Q: What are the two sequences?

A: The target is a VOC family protein from Actinomycetes, possibly a single domain of it: MLRLGIPVIGVTDIPRAVAFWSAALNLVESQEAKSETWRTLNHADGSGRALGLQRSTSPSEPRPRLHLDLFTDTAEEQRAEVRRLTDLGAGVIDWELYPADPDFVVLADPDGNIFCVVDLSRASSGDN

The starting design is an 86-residue minibinder: SDEEEVTRRFVELLRSAAERNAGPAEFARANDELRQEYRARARAQGNPRLARRIFEIQRMIKFMLLLTSAPNFADGLRATARDLAQ

Predicted complex (target, then binder):
Amino acid sequence: MLRLGIPVIGVTDIPRAVAFWSAALNLVESQEAKSETWRTLNHADGSGRALGLQRSTSPSEPRPRLHLDLFTDTAEEQRAEVRRLTDLGAGVIDWELYPADPDFVVLADPDGNIFCVVDLSRASSGDN
Amino acid sequence: SDEEEVTRRFVELLRSAAERNAGPAEFARANDELRQEYRARARAQGNPRLARRIFEIQRMIKFMLLLTSAPNFADGLRATARDLAQ
């Protein structure tokens, strides 16, 4: 039966990307099918593969249509996680198009891949 | 309904911005003003359906602003308006 596997992210430095994403999402590096240009990160609970990292030297797509939103459940958790991710090597993007009091923070991983950290409590509370 | 009204207002905003060839910063300011109007209404009413609709609309606009480059911005505005109008 066809099923969704994992997202694959292009990165320029595999060891750095493994260190970042495994710590960021509590994943563990798989020892299967690893190479100098490829890694799989698995869920720590043993439930399977979560993320693929592919060495890439090509430039970023000018108009990517795939994006990662990472969820937190409260504003306090969102602030704590953004700080933790910055300590791990993410950059906070001073995005000029933010609305006032946004429910999301735009970050870049160490390879410049953009993603967001979202406070999901804002969706149900009317504070969006 | 408030949900239909807020949808109509944002569709009109997106289409007007596309017709004027508004840039991303100009649109983002106008979007935030309209967003704040409806956030205030949803909060005052305790209206979770309106709040959820605002969230849905703003998620689509966020993706358009984050992922659409300047040369294609008017197309992004039009595409987002079409998606919201459905």
């Amino acid at each position: 039966m066809l099923r969704l596997g994992i997202p694959v992210i292009g990165v320029t430095d595999i060891p750095r990307a493994v260190a970042f994403w495994s710590a960021a999402l509590n994943l563990v590096e798989s020892q299967e099918a690893k190479s100098e240009t490829w890694r799989t990160l698995n869920h720590a609970d043993g439930s399977g593969r979560a993320l693929g990292l592919q060495r890439s030297t090509s430039p970023s797509e000018p108009r990517p249509r795939l994006h990662l939103d990472l969820f937190t459940d409260t504003a306090e958790e969102q602030r704590a996680e953004v700080r933790r991710l910055t300590d791990l090597g993410a950059g906070v993007i001073d995005w000029e198009l933010y609305p006032a009091d946004p429910d999301f923070v735009v970050l870049a991983d160490p390879d410049g891949n953009i993603f967001c950290v979202v406070d999901l409590s804002r969706a149900s509370s009317g504070d969006n | 309904s408030d949900e239909e009204e807020v949808t109509r207002r944002f569709v009109e905003l997106l289409r007007s911005a596309a017709e004027r060839n508004a840039g991303p910063a100009e649109f983002a300011r106008a979007n935030d003003e309209l967003r704040q109007e409806y956030r205030a209404r949803a909060r005052a009413q305790g209206n979770p359906r309106l709040a959820r609709r605002i969230f849905e609309i703003q998620r689509m606009i966020k993706f358009m602003l984050l992922l659409t480059s300047a040369p294609n911005f008017a197309d992004g505005l039009r595409a987002t308006a079409r998606d919201l109008a459905q």

Q: Where does the binder sit?

A: Its second and third helices meet target strands carrying Asp69, Phe104, Val106 and Val118, loops around Arg63 to His67 and Trp95 to Asp103, and a short helix and tail running from Leu120 to Asn128. All structures and binding effects described here are computed, not measured.

Q: What does Ala25→Lys/Leu67→Ser do?

A: It gives a better predicted binder. On the binder's second helix, Ala25 only grazes target Leu97, whereas lysine reaches target Glu96 and forms a salt bridge. On the third helix, serine gives up leucine's contact with target Pro64 and merely skims that loop. Binder Phe55 also gains target Asp103 and Val118. The new charge pair plausibly helps, though neither substitution is tested alone. This becomes the parent, the best design so far, on which the next step builds.

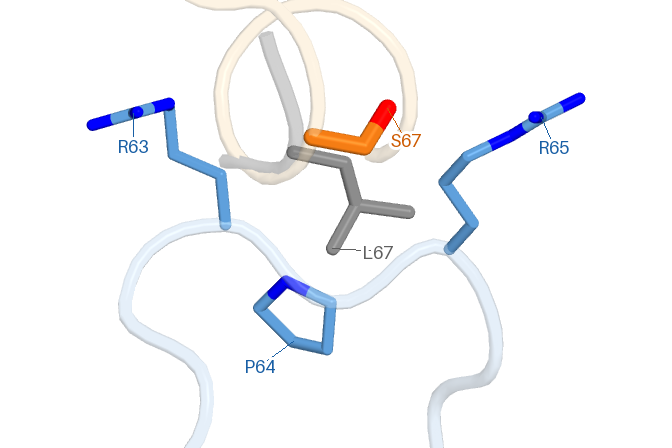
Leu67→Ser beside target Arg63, Pro64 and Arg65, with the old side chain gray, the new one orange and target residues blue. Throughout, dashed lines are the polar contacts of just the one model drawn; the text goes by what most predictions agree on, which may be fewer bonds.

Q: And Lys62→Arg/Phe73→Leu?

A: Predicted binding is stronger, and both carry forward. Arginine on the third helix keeps lysine's salt bridge to target Asp69 and its contacts with Phe104 and Cys116. Binder position 73, on the fourth helix, makes no lasting target contact either way. Binder Leu66 trades target His67 for Val106. Arginine's broad, flat tip may suit an acid beside an aromatic ring, but the contacts leave the cause unsettled.

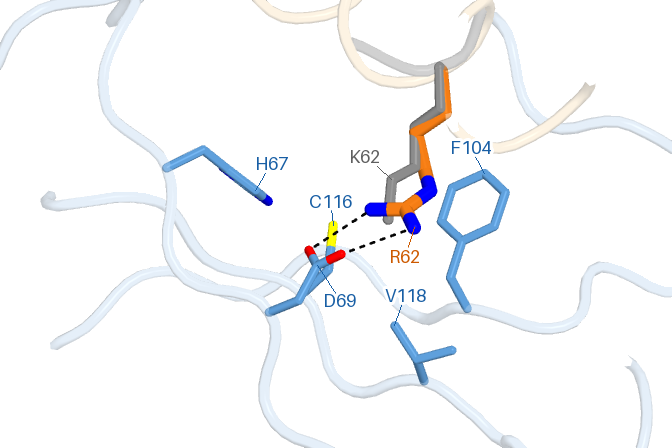
Lys62→Arg with target Asp69, Phe104 and Cys116.

Q: How does Arg39→Lys/Phe55→Leu fare?

A: It is predicted to be very harmful, so the parent stays. No reliable complex emerges, leaving only the old contacts to reason from. Binder Arg39, on the second helix, pairs with target Asp101, while Phe55, on the third, rests against target Asp103, Val118, Arg122 and Ala123. Keeping positive charge at one position and hydrophobicity at the other seems insufficient.

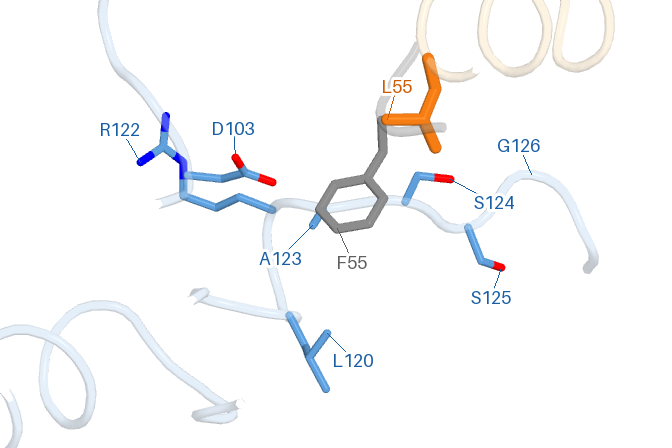
Phe55→Leu near target Asp103, Arg122 and Ala123.

Q: What about Phe55→Ile/Phe63→Met?

A: This is a far poorer predicted binder and is dropped. Isoleucine keeps target Arg122 and Ala123 but loses Asp103 and Val118, suggesting that it cannot span the ring's patch. Methionine, also on the third helix, keeps target His67 but loses Arg65. Binder Ala51 also parts from target Ser124, and binder Arg62 from Cys116.

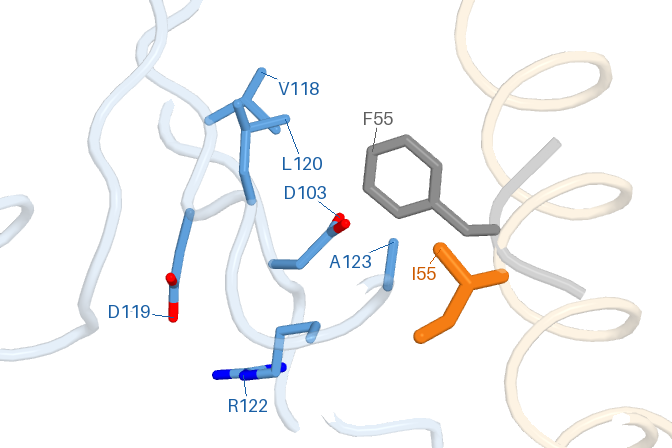
Phe55→Ile with target Asp103, Val118, Arg122 and Ala123.

Q: What happens with Phe55→Leu/Ser67→Asn?

A: Predicted binding is much weaker, and the parent stands. The binder cannot be placed with confidence. Since its Ser67 only brushes the target loop at Arg63 to Arg65, losing the well-engaged Phe55 ring is the likelier cause, although asparagine could contribute.

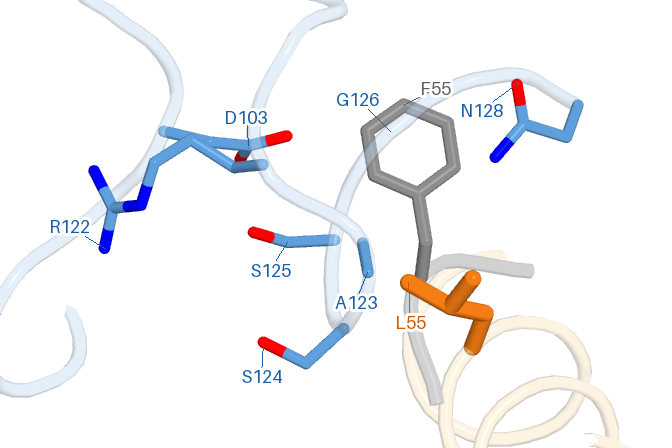
Phe55→Leu alongside target Asp103, Arg122, Ala123 and Ser124.

Q: And Lys25→Arg/Phe55→Ala?

A: The pair is predicted to be strongly deleterious and is not kept. The bound arrangement is too uncertain to read. Arginine could in principle preserve the salt bridge to target Glu96, whereas alanine removes the whole ring lying against target Val118 and Ala123. That points toward position 55 without isolating it.

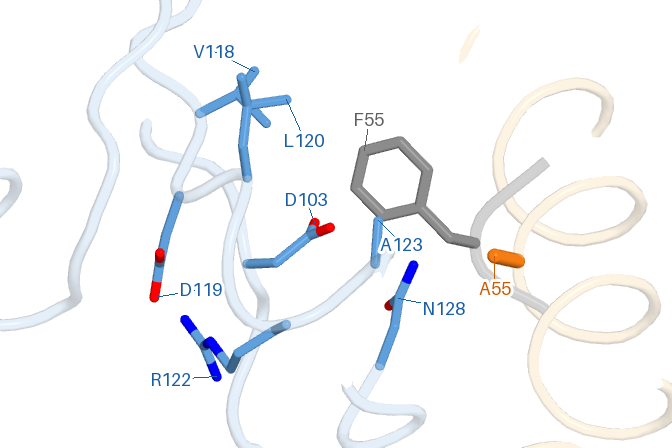
Phe55→Ala with target Asp103, Val118 and Ala123.

Q: How about Pro24→Gly/Arg39→Ser?

A: A much poorer predicted binder results, so the parent is retained. Again there is no dependable complex. Glycine removes the proline ring that touches target Leu97 and may loosen the binder's second helix. Serine is short and uncharged, so it cannot reproduce the salt bridge to target Asp101. Either loss could matter.

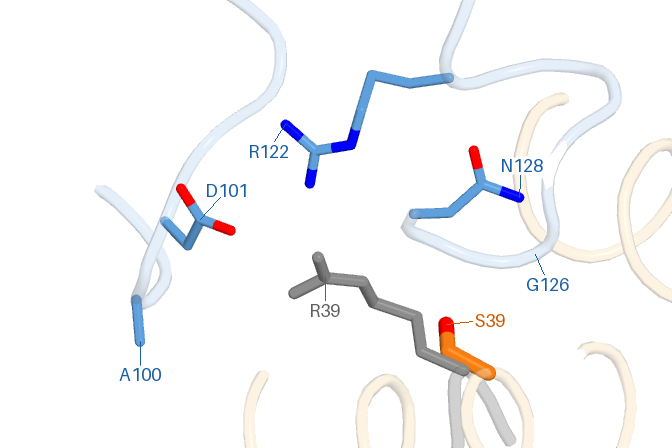
Arg39→Ser near target Asp101, Arg122 and Asn128.

Q: What comes of Phe63→Ile/Ser67→Met?

A: Predicted binding is much stronger, and this becomes the parent. Where serine only skims the loop, methionine lies against target Arg65, Leu66 and His67. Isoleucine keeps target His67 but lets go of Arg65, and binder Arg62 loses target Cys116. A long, flexible, nonpolar side chain probably fits this loop well, perhaps helped by a smaller neighbor, but the credit belongs to the pair.

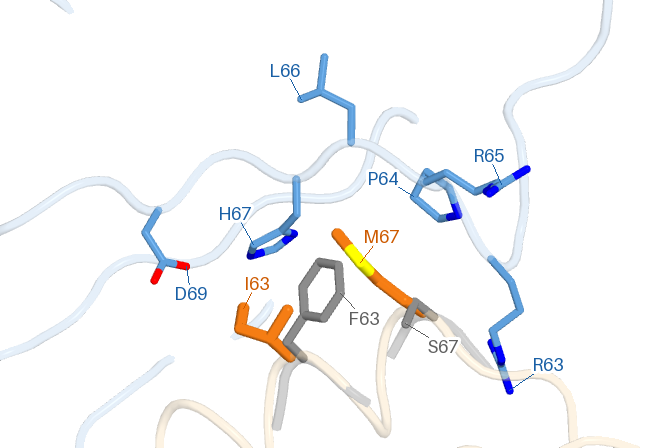
Ser67→Met and Phe63→Ile with target Arg65, Leu66 and His67.

Q: What does Pro24→Ile/Arg39→Trp do?

A: It is predicted to be very harmful and is set aside. Isoleucine still touches target Leu97. In the parent, Arg39 pairs with target Asp101, hydrogen-bonds to the backbone of Asp127 and touches Asn128. Tryptophan loses these and simply leans on target Arg122. The lost polar network probably outweighs a new backbone hydrogen bond from binder Leu65 to target Arg63.

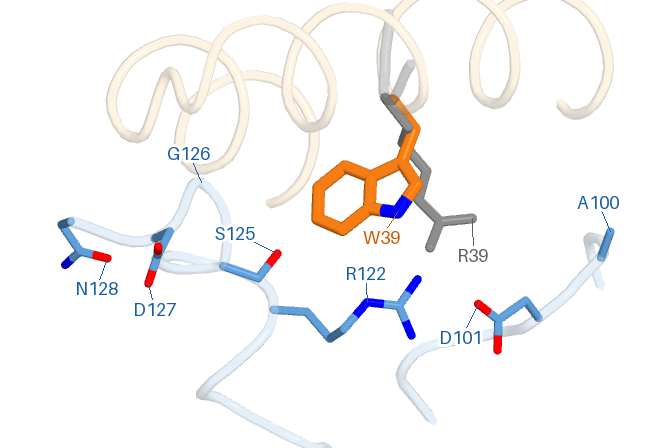
Arg39→Trp with target Asp101, Arg122, Asp127 and Asn128.

Q: And Leu66→Gln/Met67→Tyr?

A: Predicted binding is far weaker, so neither is adopted. Tyrosine keeps methionine's partners and adds hydrogen bonds to target Arg65 and His67. However, glutamine on the third helix holds only target Trp95, where leucine also reaches Val106, and binder Ile63 loses target His67. A polar amide may be costly in this hydrophobic patch, or tyrosine may crowd its neighbors. Extra hydrogen bonds do not guarantee a gain.

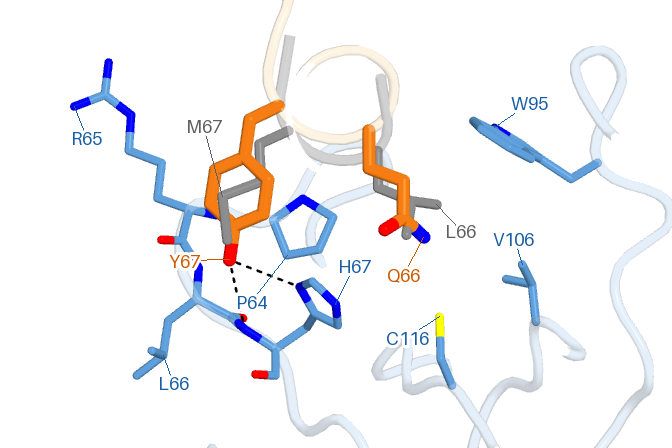
Met67→Tyr and Leu66→Gln with target Arg65, His67, Trp95 and Val106.

Q: What about Phe55→Tyr/Leu65→Val?

A: This makes a much poorer predicted binder, and the parent remains. No trustworthy binding arrangement is found. Tyrosine adds a hydroxyl that may not fit near target Val118. Valine is shorter than Leu65, which reaches from the binder's third helix to target Trp95 and Leu97. Their effects cannot be separated.

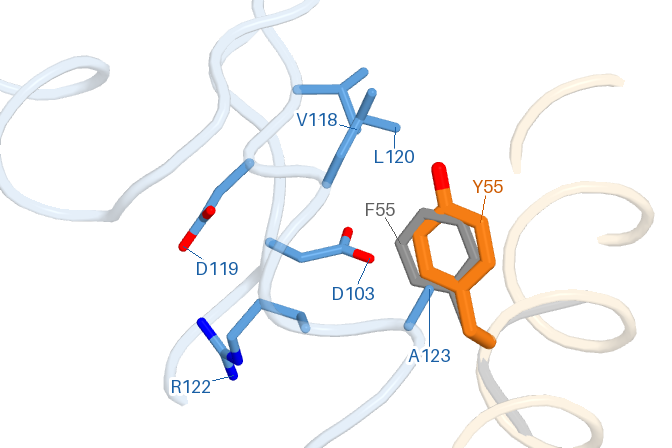
Phe55→Tyr, with the variant laid onto the parent's pose, near target Asp103, Val118 and Ala123.

Q: How does Asp32→Leu/Leu66→Ile fare?

A: The combination is predicted to be highly deleterious and is discarded. On the second helix, leucine still touches target Pro99 and Ala100 but cannot make aspartate's hydrogen bond to the Ala100 backbone. Isoleucine keeps target Trp95 but exchanges Val106 for His67. Both the missing polar link and the altered branching are plausible costs.

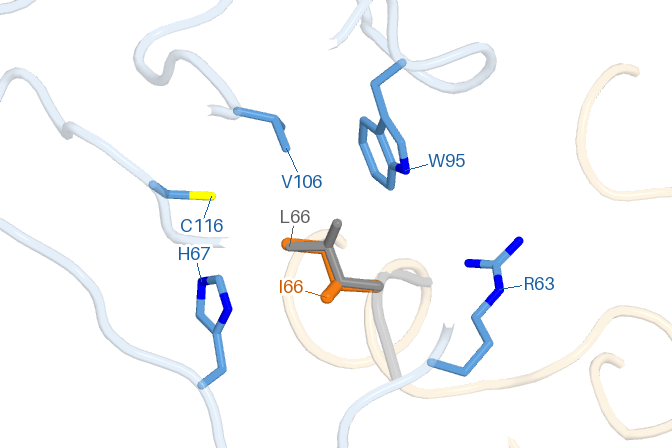
Leu66→Ile with target His67, Trp95 and Val106.

Q: And Asp32→Phe/Ile63→His?

A: Predicted binding is much weaker, leaving the parent in place. Phenylalanine also touches target Pro99 and Ala100 without the hydrogen bond. Histidine bonds to target Asp69 instead of resting against His67. Elsewhere, binder Pro24 gains contact with target Glu96, but Lys25 loses its salt bridge there and Arg35 loses target Pro99. This suggests that the second helix sits less well against the loop.

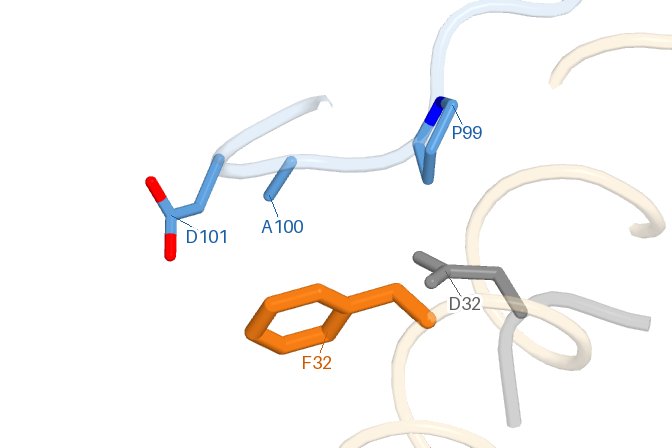
Asp32→Phe with target Pro99, Ala100 and Asp101.

Q: What happens with Arg39→Glu/Ser69→Glu?

A: These are predicted to be very harmful together and are not carried forward. Glu39 turns a possible repulsion from target Arg122 into a salt bridge, but abandons Asp101, Asp127 and Asn128. Binder Arg35 also loses target Pro99 and its hydrogen bond to the Asp101 backbone. Glu69, in the loop after the binder's third helix, meets target Arg63 more fully than serine does. Engaging Asp101 appears to matter more than these gains.

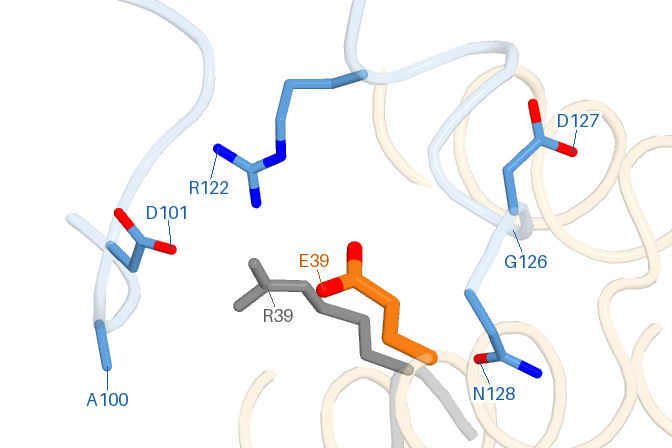
Arg39→Glu with target Asp101, Arg122 and Asp127.

Q: What does Arg35→Lys/Phe55→Tyr give?

A: It gives a far poorer predicted binder, so the parent holds. On the second helix, Arg35 touches target Pro99 and hydrogen-bonds to the backbone at Ala100 and Asp101. Lysine, with its compact tip, keeps only the Ala100 bond. Tyrosine retains target Asp103 and Ala123 but loses Val118 and Arg122, and binder Met67 loses target His67. Both substitutions look conservative, yet each sheds contacts.

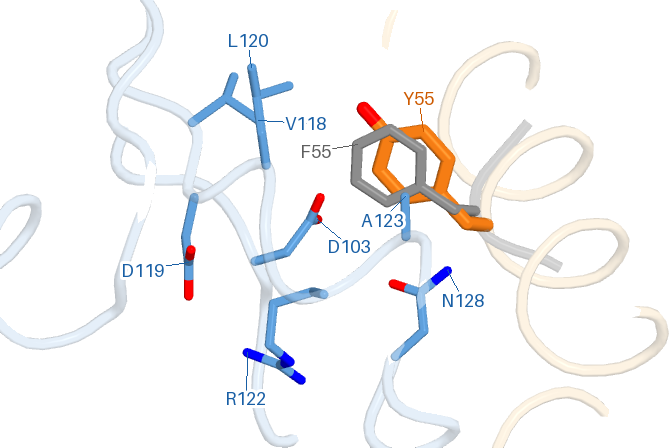
Phe55→Tyr with target Asp103, Val118, Arg122 and Ala123.

Q: And Ala51→Val/Ser69→Thr?

A: The pair is predicted to be neutral, and the parent is kept. On the third helix, valine touches target Ser124 but loses alanine's contact with Ser125, while threonine makes fuller contact with target Arg63. These positions may tolerate slightly larger side chains, or small effects may cancel.

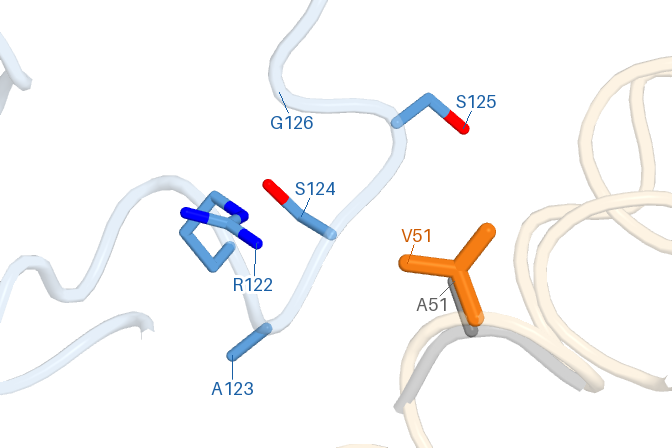
Ala51→Val near target Ser124 and Ser125.

Q: Which design is best overall?

A: The one carrying Ala25→Lys/Lys62→Arg/Phe63→Ile/Leu67→Met/Phe73→Leu relative to the start. It is a far better predicted binder, with a confidently modelled interface: SDEEEVTRRFVELLRSAAERNAGPKEFARANDELRQEYRARARAQGNPRLARRIFEIQRMIRIMLLMTSAPNLADGLRATARDLAQ

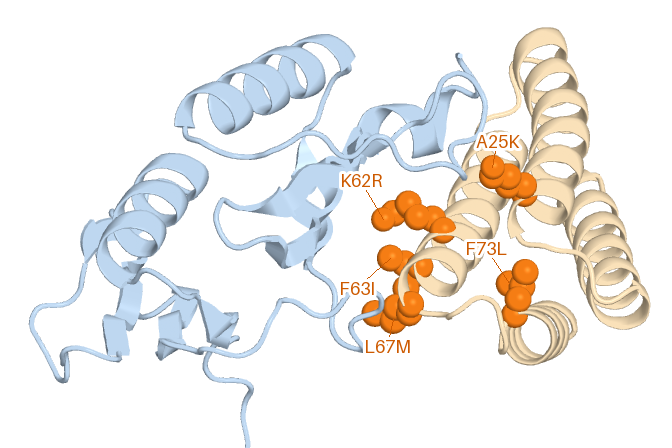
The whole final complex, with the target pale blue, the binder pale orange and side chains that differ from the start as orange spheres.

Q: What does this target want from a binder?

A: Substitutions come in pairs, so preferences at single positions are inferences. On the binder's second helix, the predictions favor polar partners for the target's loop: Lys25 for Glu96, Asp32 and Arg35 for the backbone around Ala100, and Arg39 for Asp101 and the tail.

On the third helix, they favor well-fitted nonpolar side chains: Phe55 against target Val118 and Ala123, Leu65 and Leu66 around target Trp95, and Ile63 with Met67 beside target His67. Binder Arg62 supplies a positive charge for target Asp69.

The predictions argue most consistently against replacing binder Phe55 or Arg39, since every variant that does so is a much poorer predicted binder, even with a similar side chain. They also disfavor hydrophobic replacements for binder Asp32, and changes at Leu66 that give up target Val106.